An antibody Fv against a Brassicaceae pectinesterase inhibitor domain-containing protein

A helical surface that mixes hydrophobic and charged side chains asks a binder to cover the greasy parts without stranding polar groups away from water. That was the problem posed to an antibody Fv by this site on a pectinesterase inhibitor domain-containing protein from Brassicaceae. All structures and outcomes here were computed predictions, and none was checked by experiment.

Target sequence: MEFFVSVVILSGLVLAPTNNAASKTINVKGIVETILKSKKYASSTEPALRTCVKLYDNAYGSLKEALMNVKSSNYKSANMHLSAALDEPGICQNGFKEKHAKSPVTNENNVSFQKILIPLAFTNML

Starting design: VH: DVQLQESGPSLVKPSQTLSLTCSVTGDSIGNNRWSWIRKFPGNRLEYMGYVILGDITNYNPSLKSRISITRDTSKNQYYLDLNSVTTEDTATYYCANYNTFYWGQGTLVTVSA VL: DIVLTQSPATLSVTPGNSVSLSCRASQSVRSSLHWYQQKSHESPRLLIKYSDIRSSGIPSRFSGSGSGTDFTLSINSVETEDFGMYFCQQSAVAPLTFGGGTKLEIK

Folding the sequences together gives this model.
Amino acid sequence: MEFFVSVVILSGLVLAPTNNAASKTINVKGIVETILKSKKYASSTEPALRTCVKLYDNAYGSLKEALMNVKSSNYKSANMHLSAALDEPGICQNGFKEKHAKSPVTNENNVSFQKILIPLAFTNML
Amino acid sequence: DVQLQESGPSLVKPSQTLSLTCSVTGDSIGNNRWSWIRKFPGNRLEYMGYVILGDITNYNPSLKSRISITRDTSKNQYYLDLNSVTTEDTATYYCANYNTFYWGQGTLVTVSA
Amino acid sequence: DIVLTQSPATLSVTPGNSVSLSCRASQSVRSSLHWYQQKSHESPRLLIKYSDIRSSGIPSRFSGSGSGTDFTLSINSVETEDFGMYFCQQSAVAPLTFGGGTKLEIK
Repeated sequence: MEFFVSVVILSGLVLAPTNNAASKTINVKGIVETILKSKKYASSTEPALRTCVKLYDNAYGSLKEALMNVKSSNYKSANMHLSAALDEPGICQNGFKEKHAKSPVTNENNVSFQKILIPLAFTNML
Repeated sequence: DVQLQESGPSLVKPSQTLSLTCSVTGDSIGNNRWSWIRKFPGNRLEYMGYVILGDITNYNPSLKSRISITRDTSKNQYYLDLNSVTTEDTATYYCANYNTFYWGQGTLVTVSA
Repeated sequence: DIVLTQSPATLSVTPGNSVSLSCRASQSVRSSLHWYQQKSHESPRLLIKYSDIRSSGIPSRFSGSGSGTDFTLSINSVETEDFGMYFCQQSAVAPLTFGGGTKLEIK
């Protein structure tokens, strides 16, 4: 009874957070692309910005795969895709640290990480 | 900036637990995902697993029942425990910061009687 | 698990010549493919991240290309310090996996 109830509650709590994480990653990708288009950044940080676009594109791909697996109740596979996406915001953030520059997307990276972590934690319990 | 250093025994007997420590400087371990990787004789690399904030872990399924990765943020260290080792667990063990691609220098652990 | 197949297993080259190393994935990893160099008695060193982005401090003679399942690491004008092992690694799906490596050696 307790195991079954816990599984039902946790499975019901994975779909929306996974979709929310995917939406956030595409939003942040757009923010970085806008910064690149504006040319309002130190030229030394352009590679870090372009890397972040790639990172968020890859994270979005992984989260869409995770979402498809959540919809099919394949929580082990969803977990594997969520785990792959989790690092991308942090790698984006660290790219600016490597250039000794302030990240223009510090808050966005932190929020993206937390939004991916939530469904990852629940799929670890399923 | 970020440096990782493995420490622990270089020789472990079969059936015992292999225990290693990774000491991290230049960043707080509470903020990132921290991993263990091993390299077997013959140059095959295997990703073992990670630990992250909230002590959430993810382990390679091939090691799931034998592996434990834990951390102590007050010491800025994280740990590997691999239970019930055999001679096939002989490898060079690396700690690594998964999301920054930094690696420790590696420590060879030999499993033999 | 995603299998990464590197070829050739060994590549002999005279310094000054250029080479290409191959990594093929058993399924699409999109751009989440990374290249490492490991010299004897050293830890792996990240060369290329996300298929084609050089890591900080990596010489411009190293470049990467590819997406999906087929990836290439190119080294223009190989220097003597370039000899050693080269590994590809994917981060598209957990668990993370590595290729079997290509040994670059002096001809």

Numbering is sequential along each chain. Binder residues are marked VH or VL, and unmarked residues belong to the target.

Trial 1 combined VL p.Tyr50Phe and VL p.Ile53Leu in CDR-L2. VL Tyr50 had lain against Lys54, Leu55, Glu88 and Ile91, hydrogen bonding to Glu88 and, through its backbone, to Lys54. VL Ile53 had touched Thr51 and Lys54. Judged against the running best, the starting design, the variant's predicted hold was looser, and it was dropped. The leucine kept both contacts, but the phenylalanine retained only Leu55. Losing the hydroxyl that bonded to Glu88 was a plausible cause.

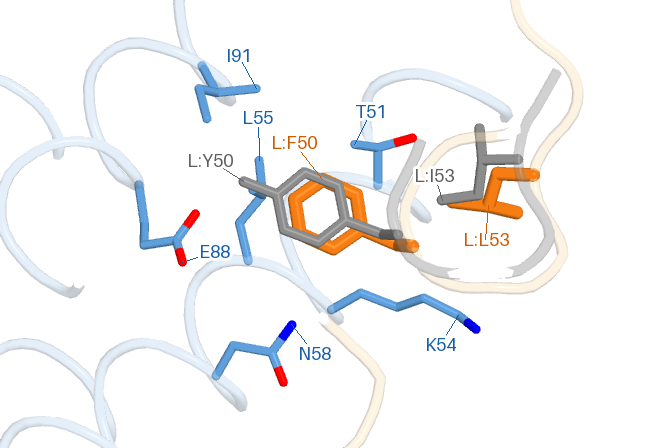
VL p.Tyr50Phe and VL p.Ile53Leu near Thr51, Lys54, Leu55 and Glu88, with old side chains gray, new ones orange and target residues blue. Throughout, dashed lines are the polar contacts of just the one model drawn; some don't hold up in repeat predictions, and the text doesn't count them.

Trial 2 made VL p.Arg30Ser and VL p.Ser31Tyr in CDR-L1. The arginine had rested on Gly61 and hydrogen bonded to Ser62, while the serine had grazed Lys54 and Asn58. The change seemed to hurt predicted binding badly and was discarded. The Fv could not be placed reliably, so no new contacts could explain the loss.

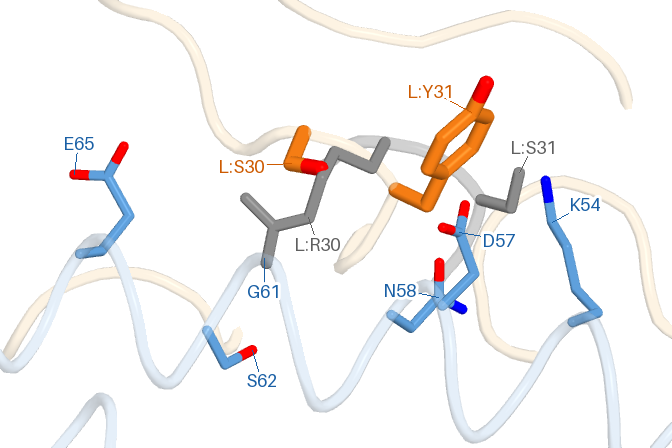
VL p.Arg30Ser and VL p.Ser31Tyr, shown with Lys54, Asn58, Gly61 and Ser62.

Trial 3 paired VH p.Leu53Ile in CDR-H2 with VH p.Tyr98Lys in CDR-H3. The leucine had touched Phe113 and Leu117, and the tyrosine Asp87. Predicted binding was improved, and the variant became the running best. The isoleucine kept only Phe113, and the lysine lay against Asp87. A positive charge beside that carboxylate may have helped, although neither mutation was tested alone.

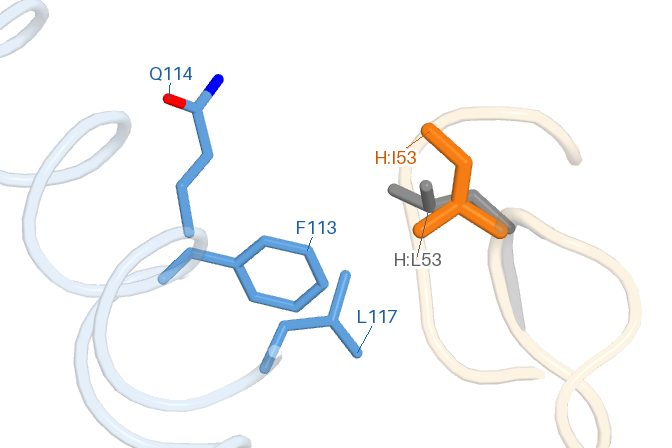
VH p.Leu53Ile, shown with Phe113, Gln114 and Leu117.

Trial 4 introduced VH p.Phe101Asp in CDR-H3 and VL p.Asp52Ala in CDR-L2. The phenylalanine had covered Ile91, and the aspartate had formed a salt bridge with Lys54. Compared with the running best, the variant's modelled hold was far looser, and it was set aside. The Fv sat differently, and neither new residue made a lasting contact. Removing a hydrophobic contact and a charge pair together probably cost too much.

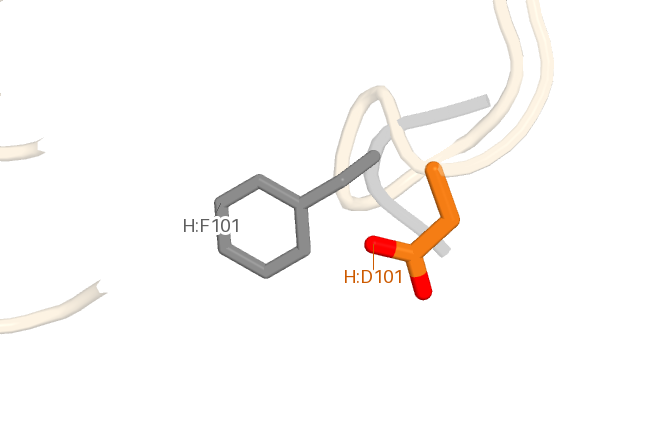
VH p.Phe101Asp, with the old binder laid onto the new pose and no target residue near enough to draw.

Trial 5 made VL p.Arg30Lys and VL p.Ser31Ala. In the running best, the arginine had engaged Gly61 and Ser62, and the serine had hydrogen bonded to Asn58. The change appeared to hurt computed binding greatly and was not kept. The lysine only brushed Gly61 and the alanine Asn58, and a backbone bond from VL Ala92 to Ser62 vanished. Lysine's shorter reach and alanine's lack of a hydroxyl likely undid the loop's hydrogen bonds, even with the charge preserved.

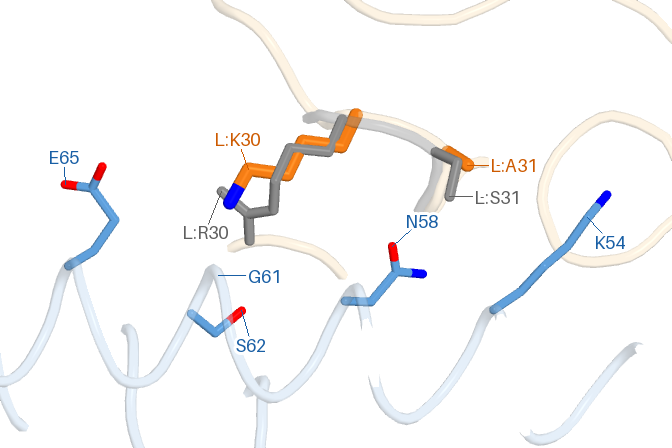
VL p.Arg30Lys and VL p.Ser31Ala, shown with Asn58, Gly61 and Ser62.

Trial 6 combined VL p.Ala94Phe and VL p.Leu96Tyr in CDR-L3. The alanine had touched Met80 and shared a backbone hydrogen bond with it, while the leucine had no consistent partner. In binding terms, the variant was predicted to be improved, and both mutations were carried forward. The phenylalanine kept the Met80 interactions and reached Ser83. The tyrosine lay against Ala84 and hydrogen bonded to Asp87 and the Ser83 backbone. The larger rings presumably filled unused space along this helix.

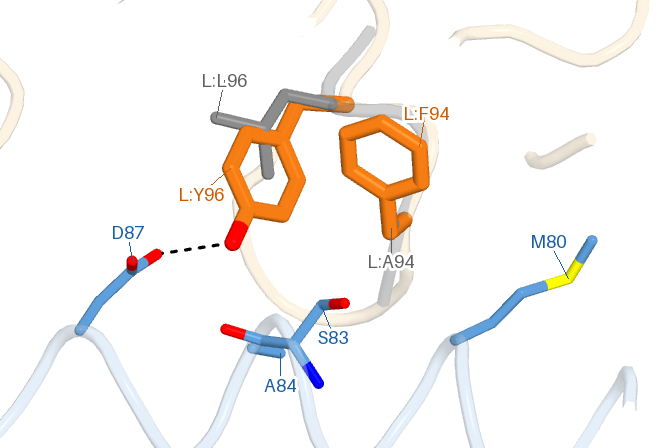
VL p.Ala94Phe and VL p.Leu96Tyr, shown with Met80, Ser83, Ala84 and Asp87.

Trial 7 paired VH p.Arg33Ile in CDR-H1 with VL p.Ser31Thr. The arginine had touched Leu86 and formed a salt bridge with Asp87, and the serine had bonded to Asn58. Judged against the running best, the variant's predicted hold was firmer, and it took over. The isoleucine kept Leu86, the threonine kept the Asn58 bond, and VH Ile52 gained Leu117. The salt bridge may have been dispensable because VH Lys98 and VL Tyr96 already attended to Asp87, but the effects of the two mutations could not be separated.

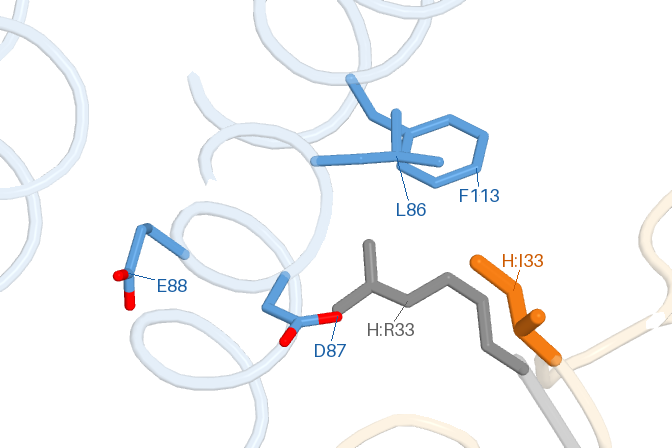
VH p.Arg33Ile, shown with Leu86, Asp87 and Phe113.

Trial 8 introduced VH p.Asn58His in CDR-H2 and VL p.Ser91His in CDR-L3. The asparagine had hydrogen bonded to Asn79, and the serine had only skimmed Ala84. The change seemed to hurt modelled binding severely and was rejected. VH His58 bonded to Asn79 and Ser83, while VL His91 grazed the target's Asn58. The Fv shifted, gaining some contacts but losing the bonds from VH Tyr50 to Ser83 and from the VH Thr57 backbone to Asn124. The bulkier rings may have pushed it out of register.

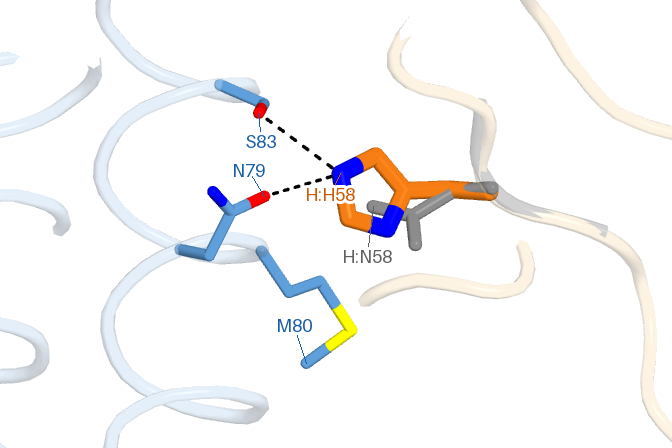
VH p.Asn58His near Asn79, Met80 and Ser83, with the old binder laid onto the new pose.

Trial 9 made VH p.Ile52Thr in CDR-H2 and VL p.Phe94Leu. The isoleucine had touched Leu117, and the phenylalanine Met80 and Ser83. Predicted binding was heavily impaired, so the running best stood. The threonine found no stable partner, and the leucine touched only Met80, without the backbone bond. Smaller side chains probably left both patches less well covered.

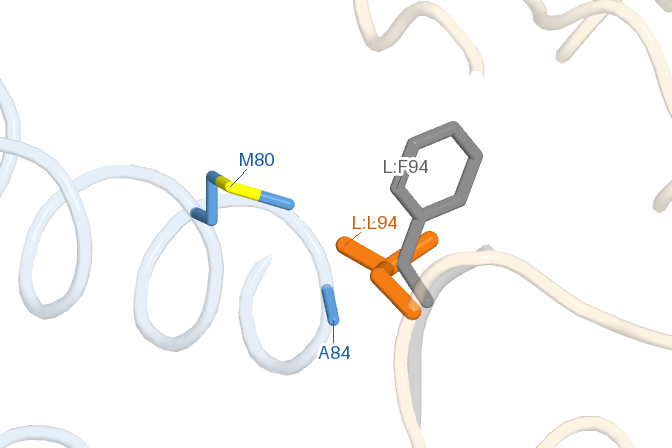
VL p.Phe94Leu near Met80 and Ala84, with the old binder laid onto the new pose.

Trial 10 combined VH p.Tyr50His in CDR-H2 and VH p.Tyr102Ile in CDR-H3. VH Tyr50 had leaned on Ser83 and hydrogen bonded to it, whereas VH Tyr102 had no regular contact. The variant's expected hold was about as firm as that of the running best, which stayed in place. The histidine kept the Ser83 bond and the isoleucine remained unengaged, which likely explained the tolerance.

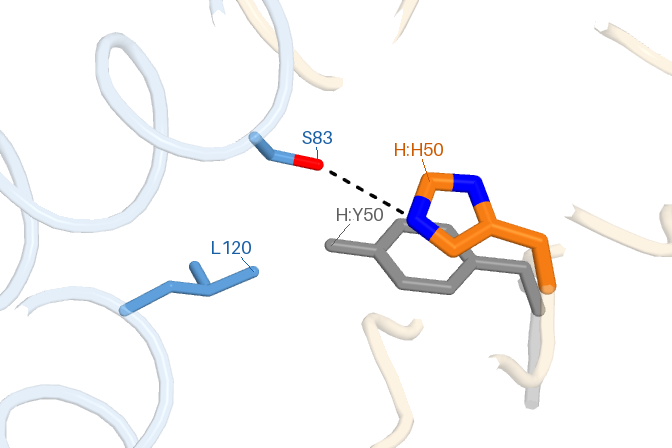
VH p.Tyr50His, shown with Ser83 and Leu120.

Trial 11 paired VH p.Asn99Ile in CDR-H3 with VL p.Tyr50Lys. The asparagine had scarcely reached Ile91, while the tyrosine had spanned Leu55, Glu88 and Ile91 and bonded to Lys54 and Glu88. The change appeared to hurt predicted binding sharply and was dropped. The isoleucine met Asp87, Gly90 and Ile91. The lysine kept Leu55 and formed a salt bridge with Glu88, but lost Ile91 and Lys54, and the bond from VL Arg30 to Ser62 also went. A charge pair was perhaps a poor substitute for the ring's broad fit.

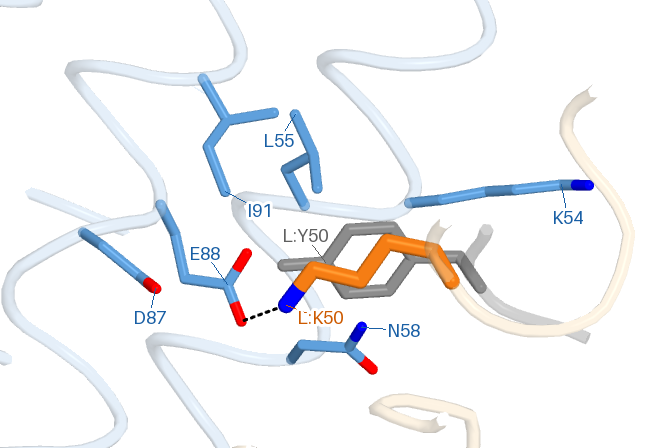
VL p.Tyr50Lys, shown with Lys54, Leu55, Glu88 and Ile91.

Trial 12 made VH p.Asn58Lys and VL p.Tyr50Trp, replacing the asparagine bonded to Asn79 and the tyrosine lodged among Lys54, Leu55, Glu88 and Ile91. Computed binding was greatly impaired, and neither mutation was kept. No trustworthy arrangement of the complex emerged, so crowding by the larger side chains remained only a guess.

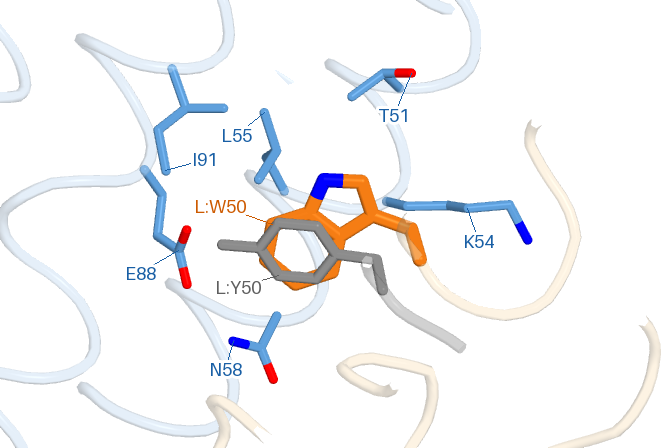
VL p.Tyr50Trp, shown with Lys54, Leu55, Glu88 and Ile91.

Trial 13 combined VL p.Tyr50Asn with VL p.Val93His in CDR-L3. The tyrosine had occupied the same niche by Leu55 and Glu88, and the valine had touched Met80 and His81. Against the running best, the variant's predicted hold was much looser, and it was discarded. The histidine kept the valine's partners, but the asparagine made only glancing contacts, and VL Phe94 lost its backbone bond to Met80. Asparagine was probably too short to fill the tyrosine's place.

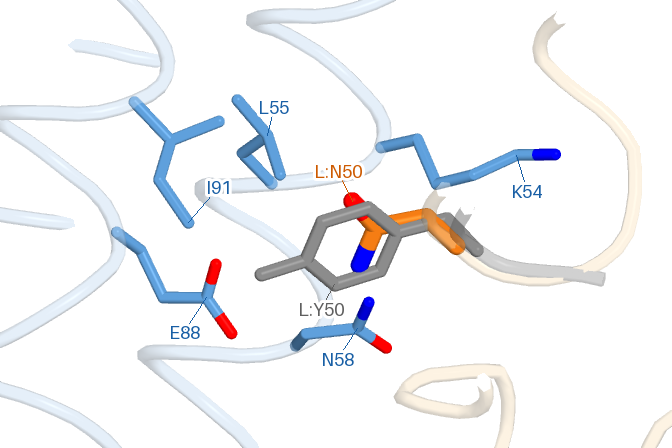
VL p.Tyr50Asn, shown with Lys54, Leu55, Asn58 and Glu88.

Trial 14 introduced VL p.Thr31Phe and VL p.Tyr50Phe. The old side chains had hydrogen bonded to Asn58 and Glu88, respectively. The change seemed to hurt modelled binding and was not adopted. VL Phe31 touched Lys54 instead of Asn58, while VL Phe50 kept the tyrosine's packing and backbone bond but not its bond to Glu88. This suggested that one or both hydroxyls mattered.

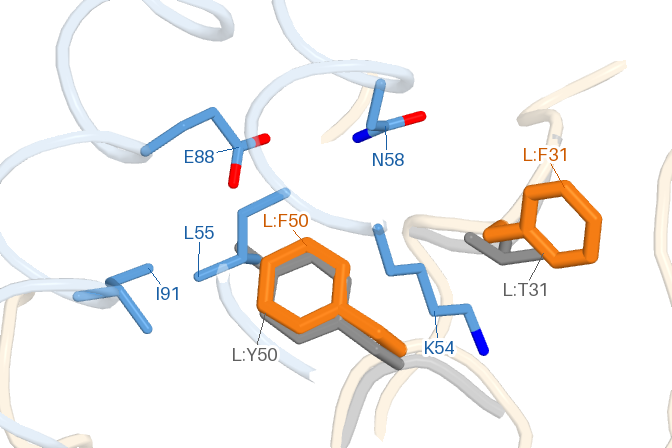
VL p.Thr31Phe and VL p.Tyr50Phe, shown with Lys54, Leu55, Asn58 and Glu88.

The best design overall came from trial 7 and was predicted to bind far better than the start. It carried VH p.Arg33Ile, p.Leu53Ile and p.Tyr98Lys, and VL p.Ser31Thr, p.Ala94Phe and p.Leu96Tyr. Its interface was modelled with confidence and included salt bridges from VH Lys98 to Asp87 and from the framework residue VL Lys49 to Glu98.

Final design: VH: DVQLQESGPSLVKPSQTLSLTCSVTGDSIGNNIWSWIRKFPGNRLEYMGYVIIGDITNYNPSLKSRISITRDTSKNQYYLDLNSVTTEDTATYYCANKNTFYWGQGTLVTVSA VL: DIVLTQSPATLSVTPGNSVSLSCRASQSVRTSLHWYQQKSHESPRLLIKYSDIRSSGIPSRFSGSGSGTDFTLSINSVETEDFGMYFCQQSAVFPYTFGGGTKLEIK

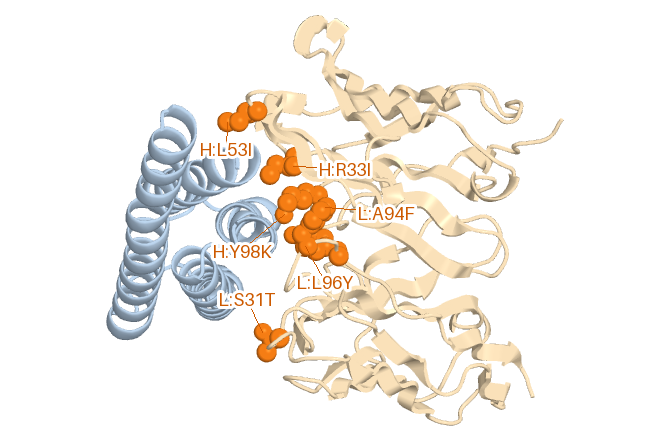
The whole final complex, with the target pale blue, the binder pale orange and side chains that differ from the start as orange spheres.

Because mutations always came in pairs, preferences at single positions remained inferences. The predictions favored tyrosine at VL 50, with its ring against Leu55 and Ile91 and its hydroxyl toward Glu88. They also favored arginine at VL 30 for Ser62, a small hydroxyl side chain at VL 31 for Asn58, phenylalanine at VL 94 over Met80, and VL Tyr96 and VH Lys98 around Asp87. Hydrophobic residues at VH 33, 52 and 101 suited Leu86, Leu117 and Ile91, respectively, while VL Asp52 suited Lys54 and a compact VH Asn58 suited Asn79. Either tyrosine or histidine at VH 50 served Ser83. The predictions argued against replacing VL Tyr50, stripping the CDR-L1 hydrogen bonds, trading hydrophobic contacts for smaller or polar groups, and adding bulk at VH 58 and VL 91.